The target is a helix-turn-helix transcriptional regulator from Lactobacillaceae.

Target sequence: MSFKDDIKTLRRQSNLTQEALAQKLHVTRQTVSTWETGKNMPSLETLHALSQLFNISLEKLLFNEEIAMKKDNIVVGLLV

Starting binder, a minibinder of 79 residues: DAEKKLKELAKRMKKKGFSDKEIKKIVERLKFLFGKDFKRGERAVKRFMDSYGMSEEEAWDYIFEAFKAELQLKEKELQ

In silico complex, binder last:
Amino acid sequence: MSFKDDIKTLRRQSNLTQEALAQKLHVTRQTVSTWETGKNMPSLETLHALSQLFNISLEKLLFNEEIAMKKDNIVVGLLV
Amino acid sequence: DAEKKLKELAKRMKKKGFSDKEIKKIVERLKFLFGKDFKRGERAVKRFMDSYGMSEEEAWDYIFEAFKAELQLKEKELQ
């Protein structure tokens, strides 16, 4: 699954239009459209804001899969 | 193998002007996230290459900068 598709999915799951998401992030709707169509990637500041808005970790946002470290290194994961 | 790849990424971050402290933290973060099998990191990079037509190097640079930005926010302890 591509990153642009994941952004669209997260927005839709939160019941937000592109315009509503843009307002929350203080960008234009057109900017949101560029992320979802693959024209531009979000800035680093925007990426952090997306992580907080959707209440997911940066790693979940970037990777969108169950991280193997839960299986390979559960002791380390639990201790951190 | 994952250790060889991580050394290459560390060298790239150093060329890009990351401090040794930043490089150490980011490498540790990548090791923690991916363990011995670095294919998850390669899959993450491919997601950005497919989405935005960027090179593998550009995708890694984006990931490095994203983690660096998070480290900087934690150090400020703002919210």
């Amino acid at each position: 699954m591509s990153f642009k598709d994941d952004i669209k999915t997260l927005r839709r799951q939160s019941n937000l239009t592109q315009e509503a998401l843009a307002q929350k992030l203080h960008v234009t709707r057109q900017t949101v459209s560029t992320w979802e169509t693959g024209k531009n990637m979000p800035s680093l500041e925007t990426l952090h804001a997306l992580s907080q808005l959707f209440n997911i970790s940066l790693e979940k946002l970037l990777f969108n899969e169950e991280i193997a470290m839960k299986k390979d290194n559960i002791v380390v994961g639990l201790l951190v | 193998d994952a250790e060889k790849k991580l050394k290459e990424l560390a060298k790239r971050m150093k060329k890009k002007g990351f401090s040794d402290k930043e490089i150490k933290k980011i490498v540790e973060r990548l090791k923690f996230l991916f363990g011995k099998d670095f294919k998850r990191g390669e899959r993450a990079v491919k997601r950005f290459m497919d989405s935005y037509g960027m090179s593998e190097e550009e995708a890694w640079d984006y990931i490095f900068e994203a983690f660096k930005a998070e480290l900087q926010l934690k150090e400020k302890e703002l919210q």

Every structure and every change in binding described here comes from a computer prediction; nothing has been measured in the laboratory.

The first design carries three substitutions in the binder, R29H, A44I and Y52I. It ranks worse than the starting binder, which remains the best design so far. Before the change, R29 on helix 2 forms a salt bridge with the target's E59, and A44 on helix 3 rests against the target's F63. Y52, also on helix 3, lies over the target's F3, G38, N40 and M41, while its side chain hydrogen-bonds to the backbone of W35. With the substitutions, the model settles on no clear placement for the binder, so there are no new contacts to read. One likely factor is that isoleucine has neither the aromatic ring nor the polar group of Y52, but the three changes cannot be separated.

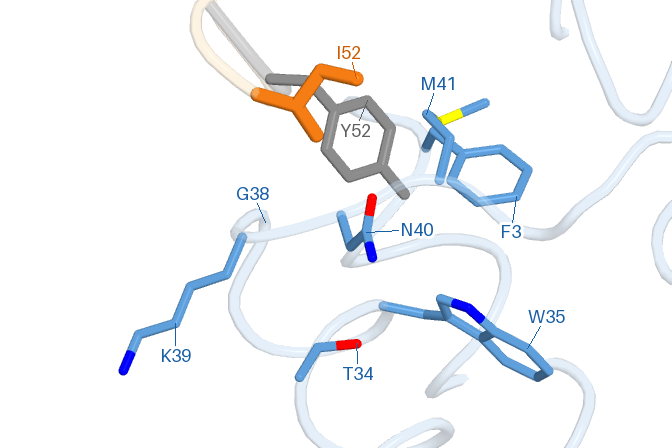
Close-up of Y52I, with the old side chain in gray, the new one in orange and the target's residues, including F3, W35, N40 and M41, in blue. Only one of the repeated predictions is pictured each time, with dashes for its possible hydrogen bonds; the discussion ignores those that don't recur across predictions.

The next design combines R40A, E65D and A69H. It ranks better, and all three substitutions are carried forward. R40 on helix 3 forms a salt bridge with the target's E65 and touches A68; alanine gives up both. On helix 4, D65 keeps the contact with the target's L44 that the binder's E65 had. H69, where alanine reached nothing, now sits against the target's L44 and E45. The new histidine contacts may outweigh the lost salt bridge, though the gain belongs to the set as a whole.

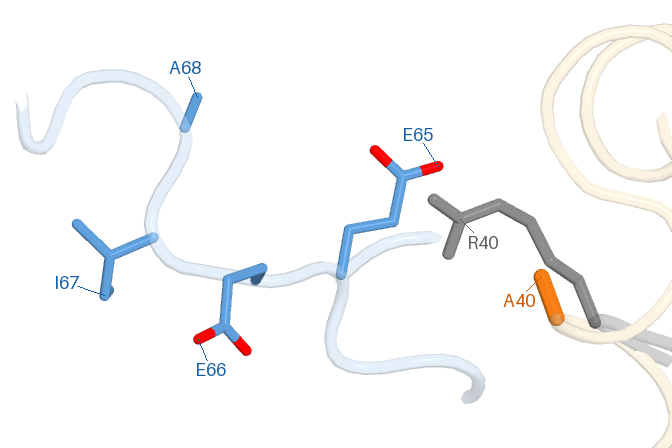
Close-up of R40A beside the target's E65 and A68.

D65E, F67D and E70Q come next, the first of them restoring the starting residue. Predicted binding is weaker, and the substitutions are dropped. F67 on helix 4 lies among the target's L58, E59, L62 and F63, and aspartate replaces that broad contact with a negative charge close to the negative E59. Q70 does gain a hydrogen bond to E59, and the binder's K74 a salt bridge with it, while E65 holds L44 only loosely. A plausible reading is that a charged side chain suits this largely greasy patch poorly, and that the new polar contacts do not make up for it.

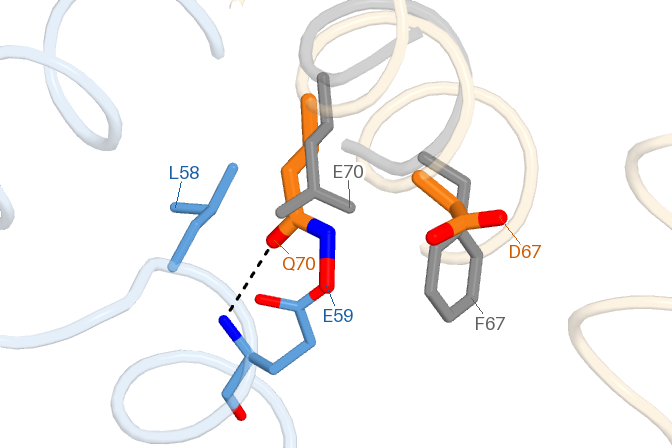
Close-up of F67D and E70Q near the target's L58 and E59, with the old binder laid onto the new pose.

In another design, Y52L, F67I and L73M are made together. It ranks far worse, so the best design so far stands. Y52 and F67 hold the contacts already described, and L73 on helix 4 sits against the target's H48. No clear placement is predicted for the new complex. Leucine at 52 is greasy but lacks tyrosine's ring and its hydrogen bond to W35, which may contribute; the design does not show how much each substitution matters.

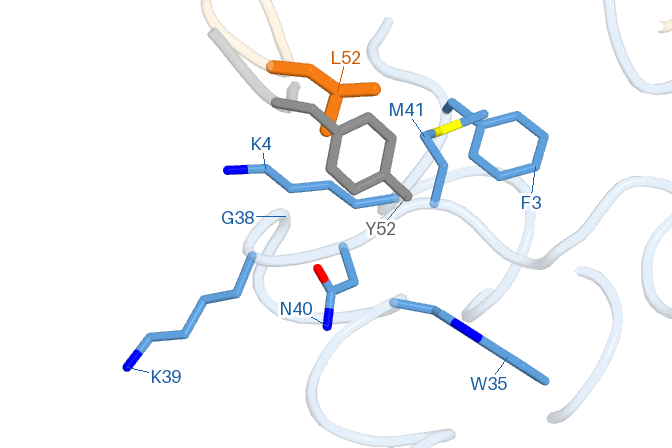
Close-up of Y52L with the target's F3, W35, G38, N40 and M41.

A40K, Y52L and A66V form the next combination. This design, too, ranks far worse and is set aside. A40 has no steady contact with the target, while A66 on helix 4 lightly touches L44, L47, L58 and L62. Again the model finds no settled placement, leaving the fate of the individual contacts unknown. The loss of tyrosine's ring and polar group at 52 is a reasonable suspect, but the bulkier side chains at 40 and 66 could matter as well.

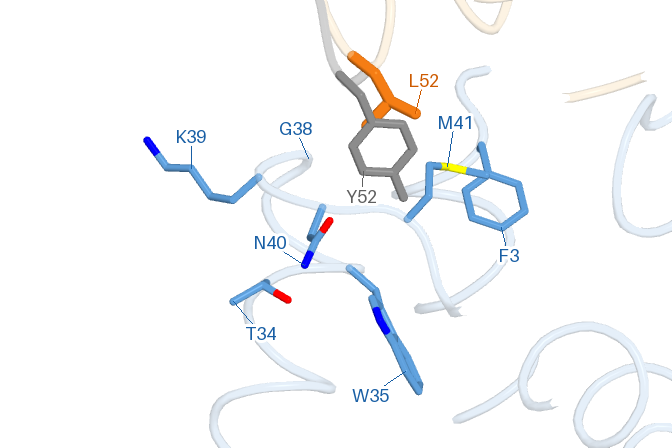
Close-up of Y52L, here made alongside A40K and A66V, with the target's F3, W35, N40 and M41.

R29M, R47K and I63L are tried together next. Predicted binding is about the same, and the best design so far is unchanged. M29 trades the salt bridge with the target's E59 for contact with F63. On helix 3, R47 reaches S2, F3 and N64, pairs with D6, and hydrogen-bonds to the backbone of M1 and L62; lysine keeps the pairing with D6 and the contacts with S2 and F3 but loses the rest. L63 on helix 4 moves its contact from F63 to L62. Keeping a positive charge near D6 may help explain why so little is lost.

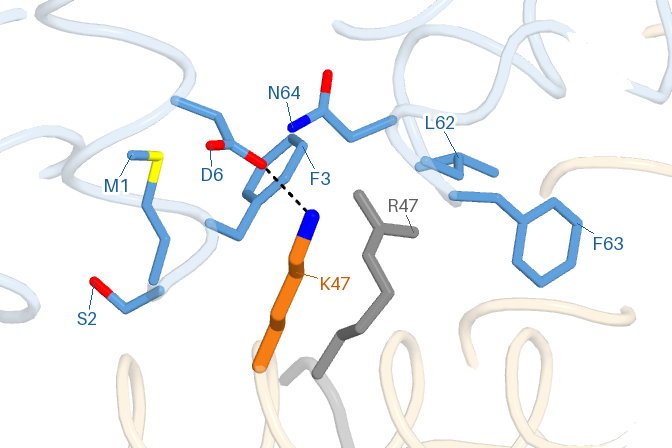
Close-up of R47K among the target's M1, S2, F3, D6, L62 and N64.

The next design brings in L33R, A44Y and R47D. It ranks level with the best design so far, which stays in place. D47 loses the salt bridge with the target's D6 and touches only S2, and the binder's S51 gives up its hydrogen bonds to the backbone of F3 and K4. Against that, R33 on helix 2 hydrogen-bonds to the backbone of F63 and touches E59, and Y44 spans F63 and E65. The new contacts near F63 may offset those lost near the target's first residues; the result does not show that R47D would be harmless alone.

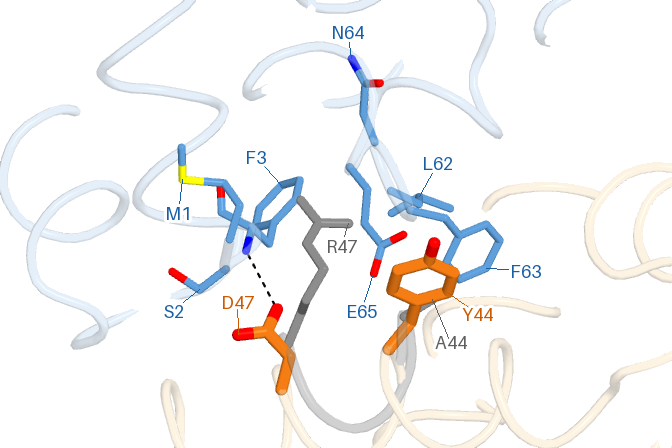
Close-up of R47D and A44Y with the target's S2, F3, F63 and E65.

S51Y, Y52M and D65L make up the following design. It ranks worse, and none of the three is kept. S51 hydrogen-bonds through its side chain to the backbone of the target's F3 and K4, whereas Y51 merely rests on K4. M52 still reaches N40 and M41 but loses F3, G38 and the hydrogen bond to W35. L65 holds on to L44, as aspartate did. The weaker prediction fits the loss of polar contacts at 51 and 52, without saying which counts for more.

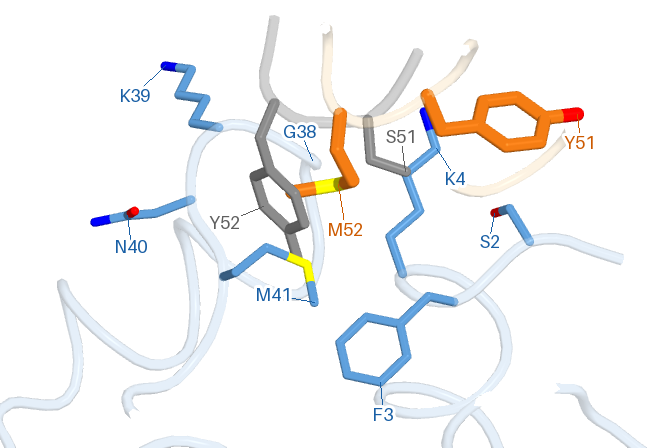
Close-up of Y52M and S51Y with the target's F3, K4, G38, N40 and M41.

Next come L33V, E56R and F67I. The predictions find no real difference in binding, so the best design so far is retained. V33 keeps its hold on the target's F63 and adds E59. Position 56 on helix 4 touches nothing steadily before or after. I67 makes only light contact with L58 and L62, where phenylalanine also covered E59 and F63. Isoleucine remains greasy, which may be why this smaller contact is tolerated.

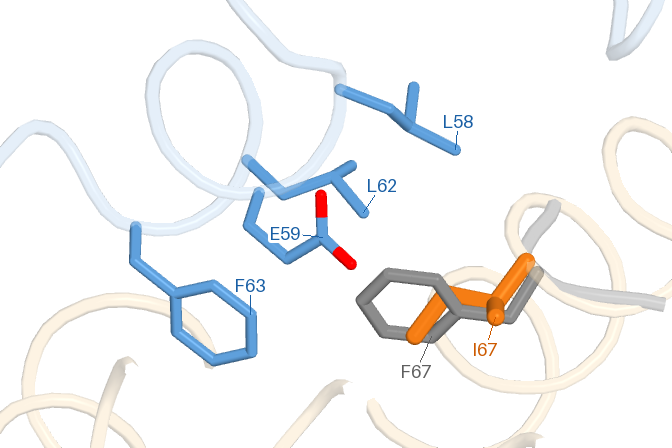
Close-up of F67I with the target's L58, E59, L62 and F63.

D1S, A2V and L71I are the substitutions in the next design. It ranks better and becomes the best design so far, with all three retained. Positions 1 and 2 lie at the binder's start and position 71 on helix 4, and none has steady contact with the target in either version. Elsewhere, L33 now touches the target's E65, while the binder's D37 comes close to that same residue, negative beside negative. These small shifts do not explain the improvement.

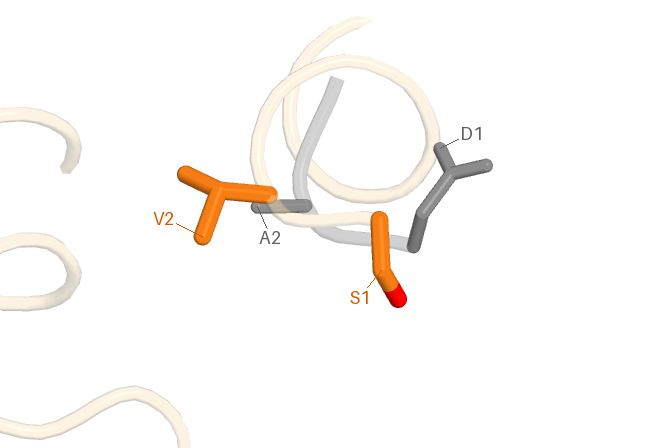
Close-up of D1S and A2V, where no target residue is near enough to be drawn.

Two substitutions follow, E56R and F67Y. Predicted binding is essentially unchanged, and neither is carried forward. R56, like glutamate before it, has no steady contact. Y67 keeps the target's L58, E59 and F63, loses L62 and gains a hydrogen bond to E59. Tyrosine retains the aromatic ring and adds a polar group, so the exchange may roughly balance.

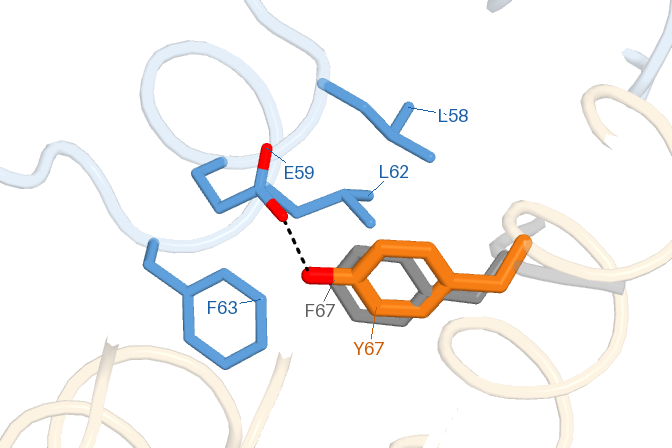
Close-up of F67Y with the target's L58, E59, L62 and F63.

The next design contains A40T, A44K and A66M. It ranks far worse and is not kept. On paper it gains contacts: K44 forms a salt bridge with the target's E65, and M66 spreads over L44, L47, L58 and L62, where alanine met only L58. But the binder's R43 loses its own salt bridge with E65, and R47 loses F3. The larger side chains may disturb the neighboring fit, yet the contacts do not account for so large a drop.

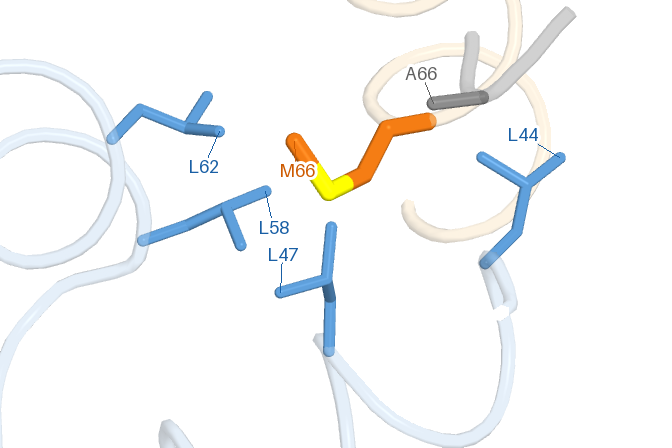
Close-up of A66M among the target's L44, L47, L58 and L62.

A40E and L73N are then paired. The design ranks worse, leaving the best design so far as it was. A40 lightly touches the target's F63 and E65; the glutamate holds neither steadily. N73 only grazes H48, which leucine had covered more fully. Another negative charge near E65 is unlikely to be welcome, and a polar side chain at 73 may fit less well, but the two effects cannot be divided.

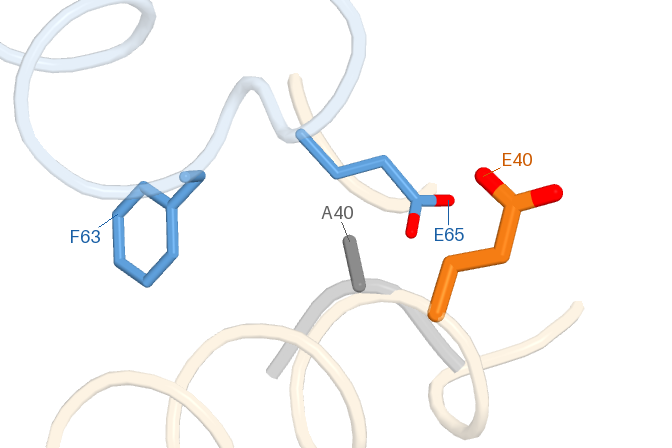
Close-up of A40E near the target's F63 and E65.

L33V and F67I return without E56R. Predicted binding again stays about the same, and the substitutions are left out. V33 touches the target's E59 and F63 but not E65, and I67 rests lightly on L58 and L62. As before, the binder's E70 comes near the negative E59. Both positions remain greasy, which may explain why this thinner contact costs little.

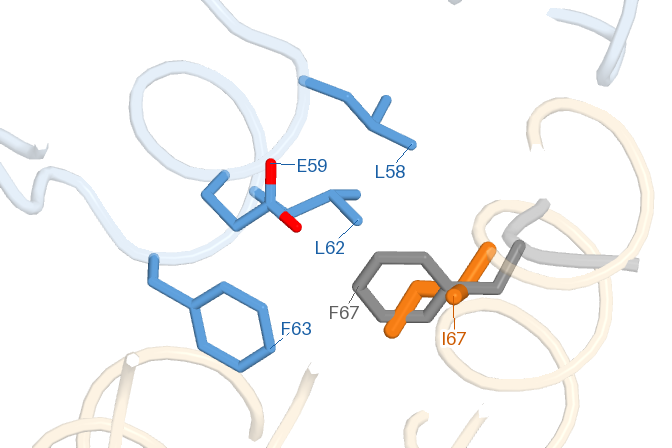
Close-up of F67I, made here with L33V alone, and the target's L58, E59, L62 and F63.

L30Y, R43L and Y62I are combined next. This design ranks far worse and goes no further. Y30 on helix 2 turns from the target's F63 to E59, with a hydrogen bond. L43 gives up the salt bridge with E65 and touches I67 of the target instead. On helix 4, Y62 covers M41, L44 and L47 and hydrogen-bonds to the backbone of P42; isoleucine keeps only M41. The combined loss of a charge pairing and an aromatic, polar anchor probably matters, though their shares are unknown.

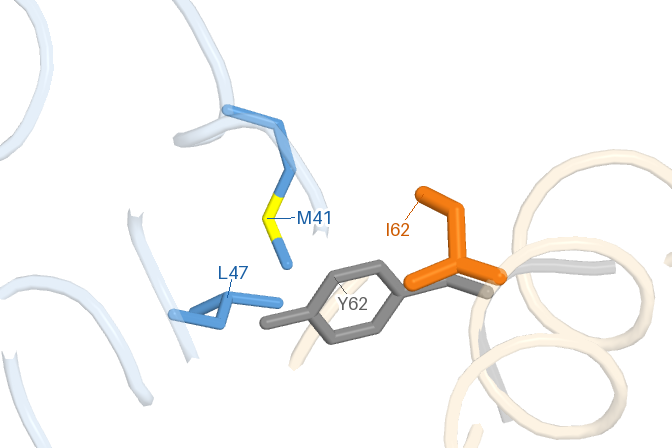
Close-up of Y62I with the target's M41 and L47, the old binder laid onto the new pose.

The following design carries F48Q, F67Y and L73A. It ranks far worse, and the best design so far holds. Q48 on helix 3 keeps the target's F3 but loses L62, and A73 barely reaches H48. Y67 makes the same contacts as it did beside E56R, where predicted binding held steady. That makes the loss of greasy surface at 48 and 73 the likelier cause, together or singly.

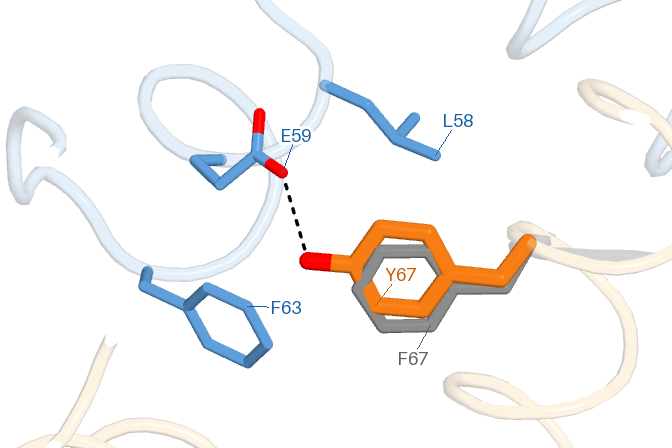
Close-up of F67Y with the target's L58, E59 and F63, the old binder laid onto the new pose.

F38P and A44G make the next pair. The design ranks better, and both substitutions join the best design so far. Position 38 lies in a loop and touches no target residue steadily in either form. G44 only brushes the target's L62 and F63, where alanine rested on F63, while the binder's F34 gains contact with F63. A smaller residue at 44 may let the surfaces sit together more easily, but the contacts scarcely explain the gain, and the two substitutions are not separated.

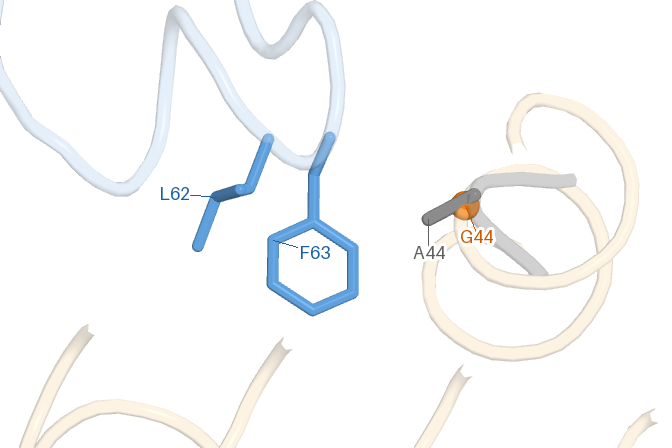
Close-up of A44G beside the target's L62 and F63.

K15R and K24A are placed on helices 1 and 2. The design ranks about the same, so neither is adopted. Neither position has steady contact with the target before or after, and the only change at the interface is that L33 no longer touches E59. The flat result fits positions that lie away from the target.

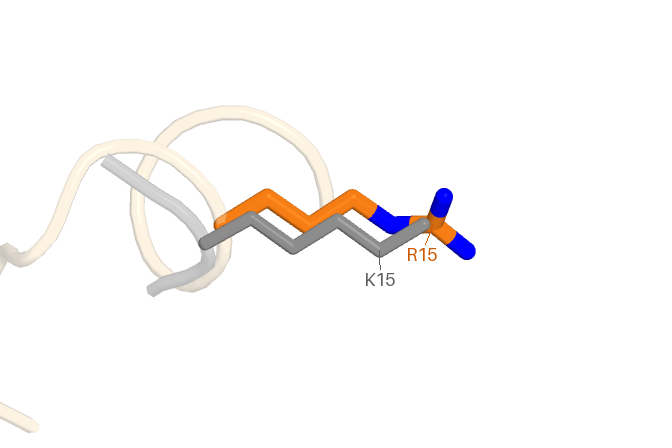
Close-up of K15R, where no target residue is near enough to be drawn.

The overall best is therefore the design that added F38P and A44G to the earlier gains. It differs from the starting binder by D1S, A2V, F38P, R40A, A44G, E65D, A69H and L71I, and its predicted binding is far stronger.

Final binder: SVEKKLKELAKRMKKKGFSDKEIKKIVERLKFLFGKDPKAGERGVKRFMDSYGMSEEEAWDYIFDAFKHEIQLKEKELQ

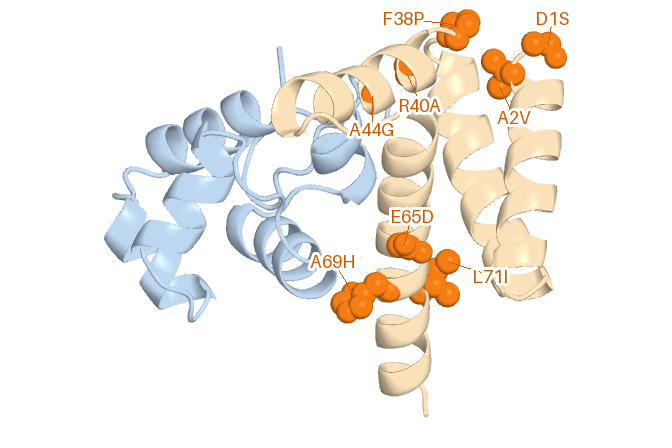
The whole final complex, with the target in pale blue, the binder in pale orange and the side chains that differ from the start as orange spheres.

For this target, the predictions favor an aromatic side chain with a polar group at binder position 52, to cover F3, G38, N40 and M41 and to hydrogen-bond to the backbone of W35. Isoleucine, leucine and methionine there all appear in designs that rank worse, though always with other substitutions. Y62 plays a similar part over M41, L44 and L47, and its one replacement, isoleucine, also falls in a losing set.

Around the target's L58, L62 and F63, the predictions favor greasy side chains. Position 67 accepts phenylalanine, tyrosine or isoleucine, while aspartate appears only in a weaker design. Leucine or valine serves at 33. Phenylalanine at 48 and leucine at 73 look worth keeping, since their replacements occur only in losing combinations.

The target's acidic D6, E59 and E65 offer partners for the binder's R47, R29 and R43. These pairings are sensible to keep but not proven essential: R29M and R47D each occur in designs that hold level. At 51, a small serine that can hydrogen-bond to the backbone of F3 and K4 looks preferable to tyrosine.

Where helix 3 runs close to F63 and E65, small residues are the safer choice. Alanine at 40 and glycine at 44 both arrive in improved designs, whereas lysine, threonine and glutamate at 40, and isoleucine and lysine at 44, appear in weaker ones; tyrosine at 44 is tolerated in one combination. Alanine at 66 is likewise best left small. Histidine at 69, touching L44 and E45, came in with a gain it shares with two other substitutions. Finally, some of the improvement arrives with residues that never touch the target, a reminder that visible contacts tell only part of the story.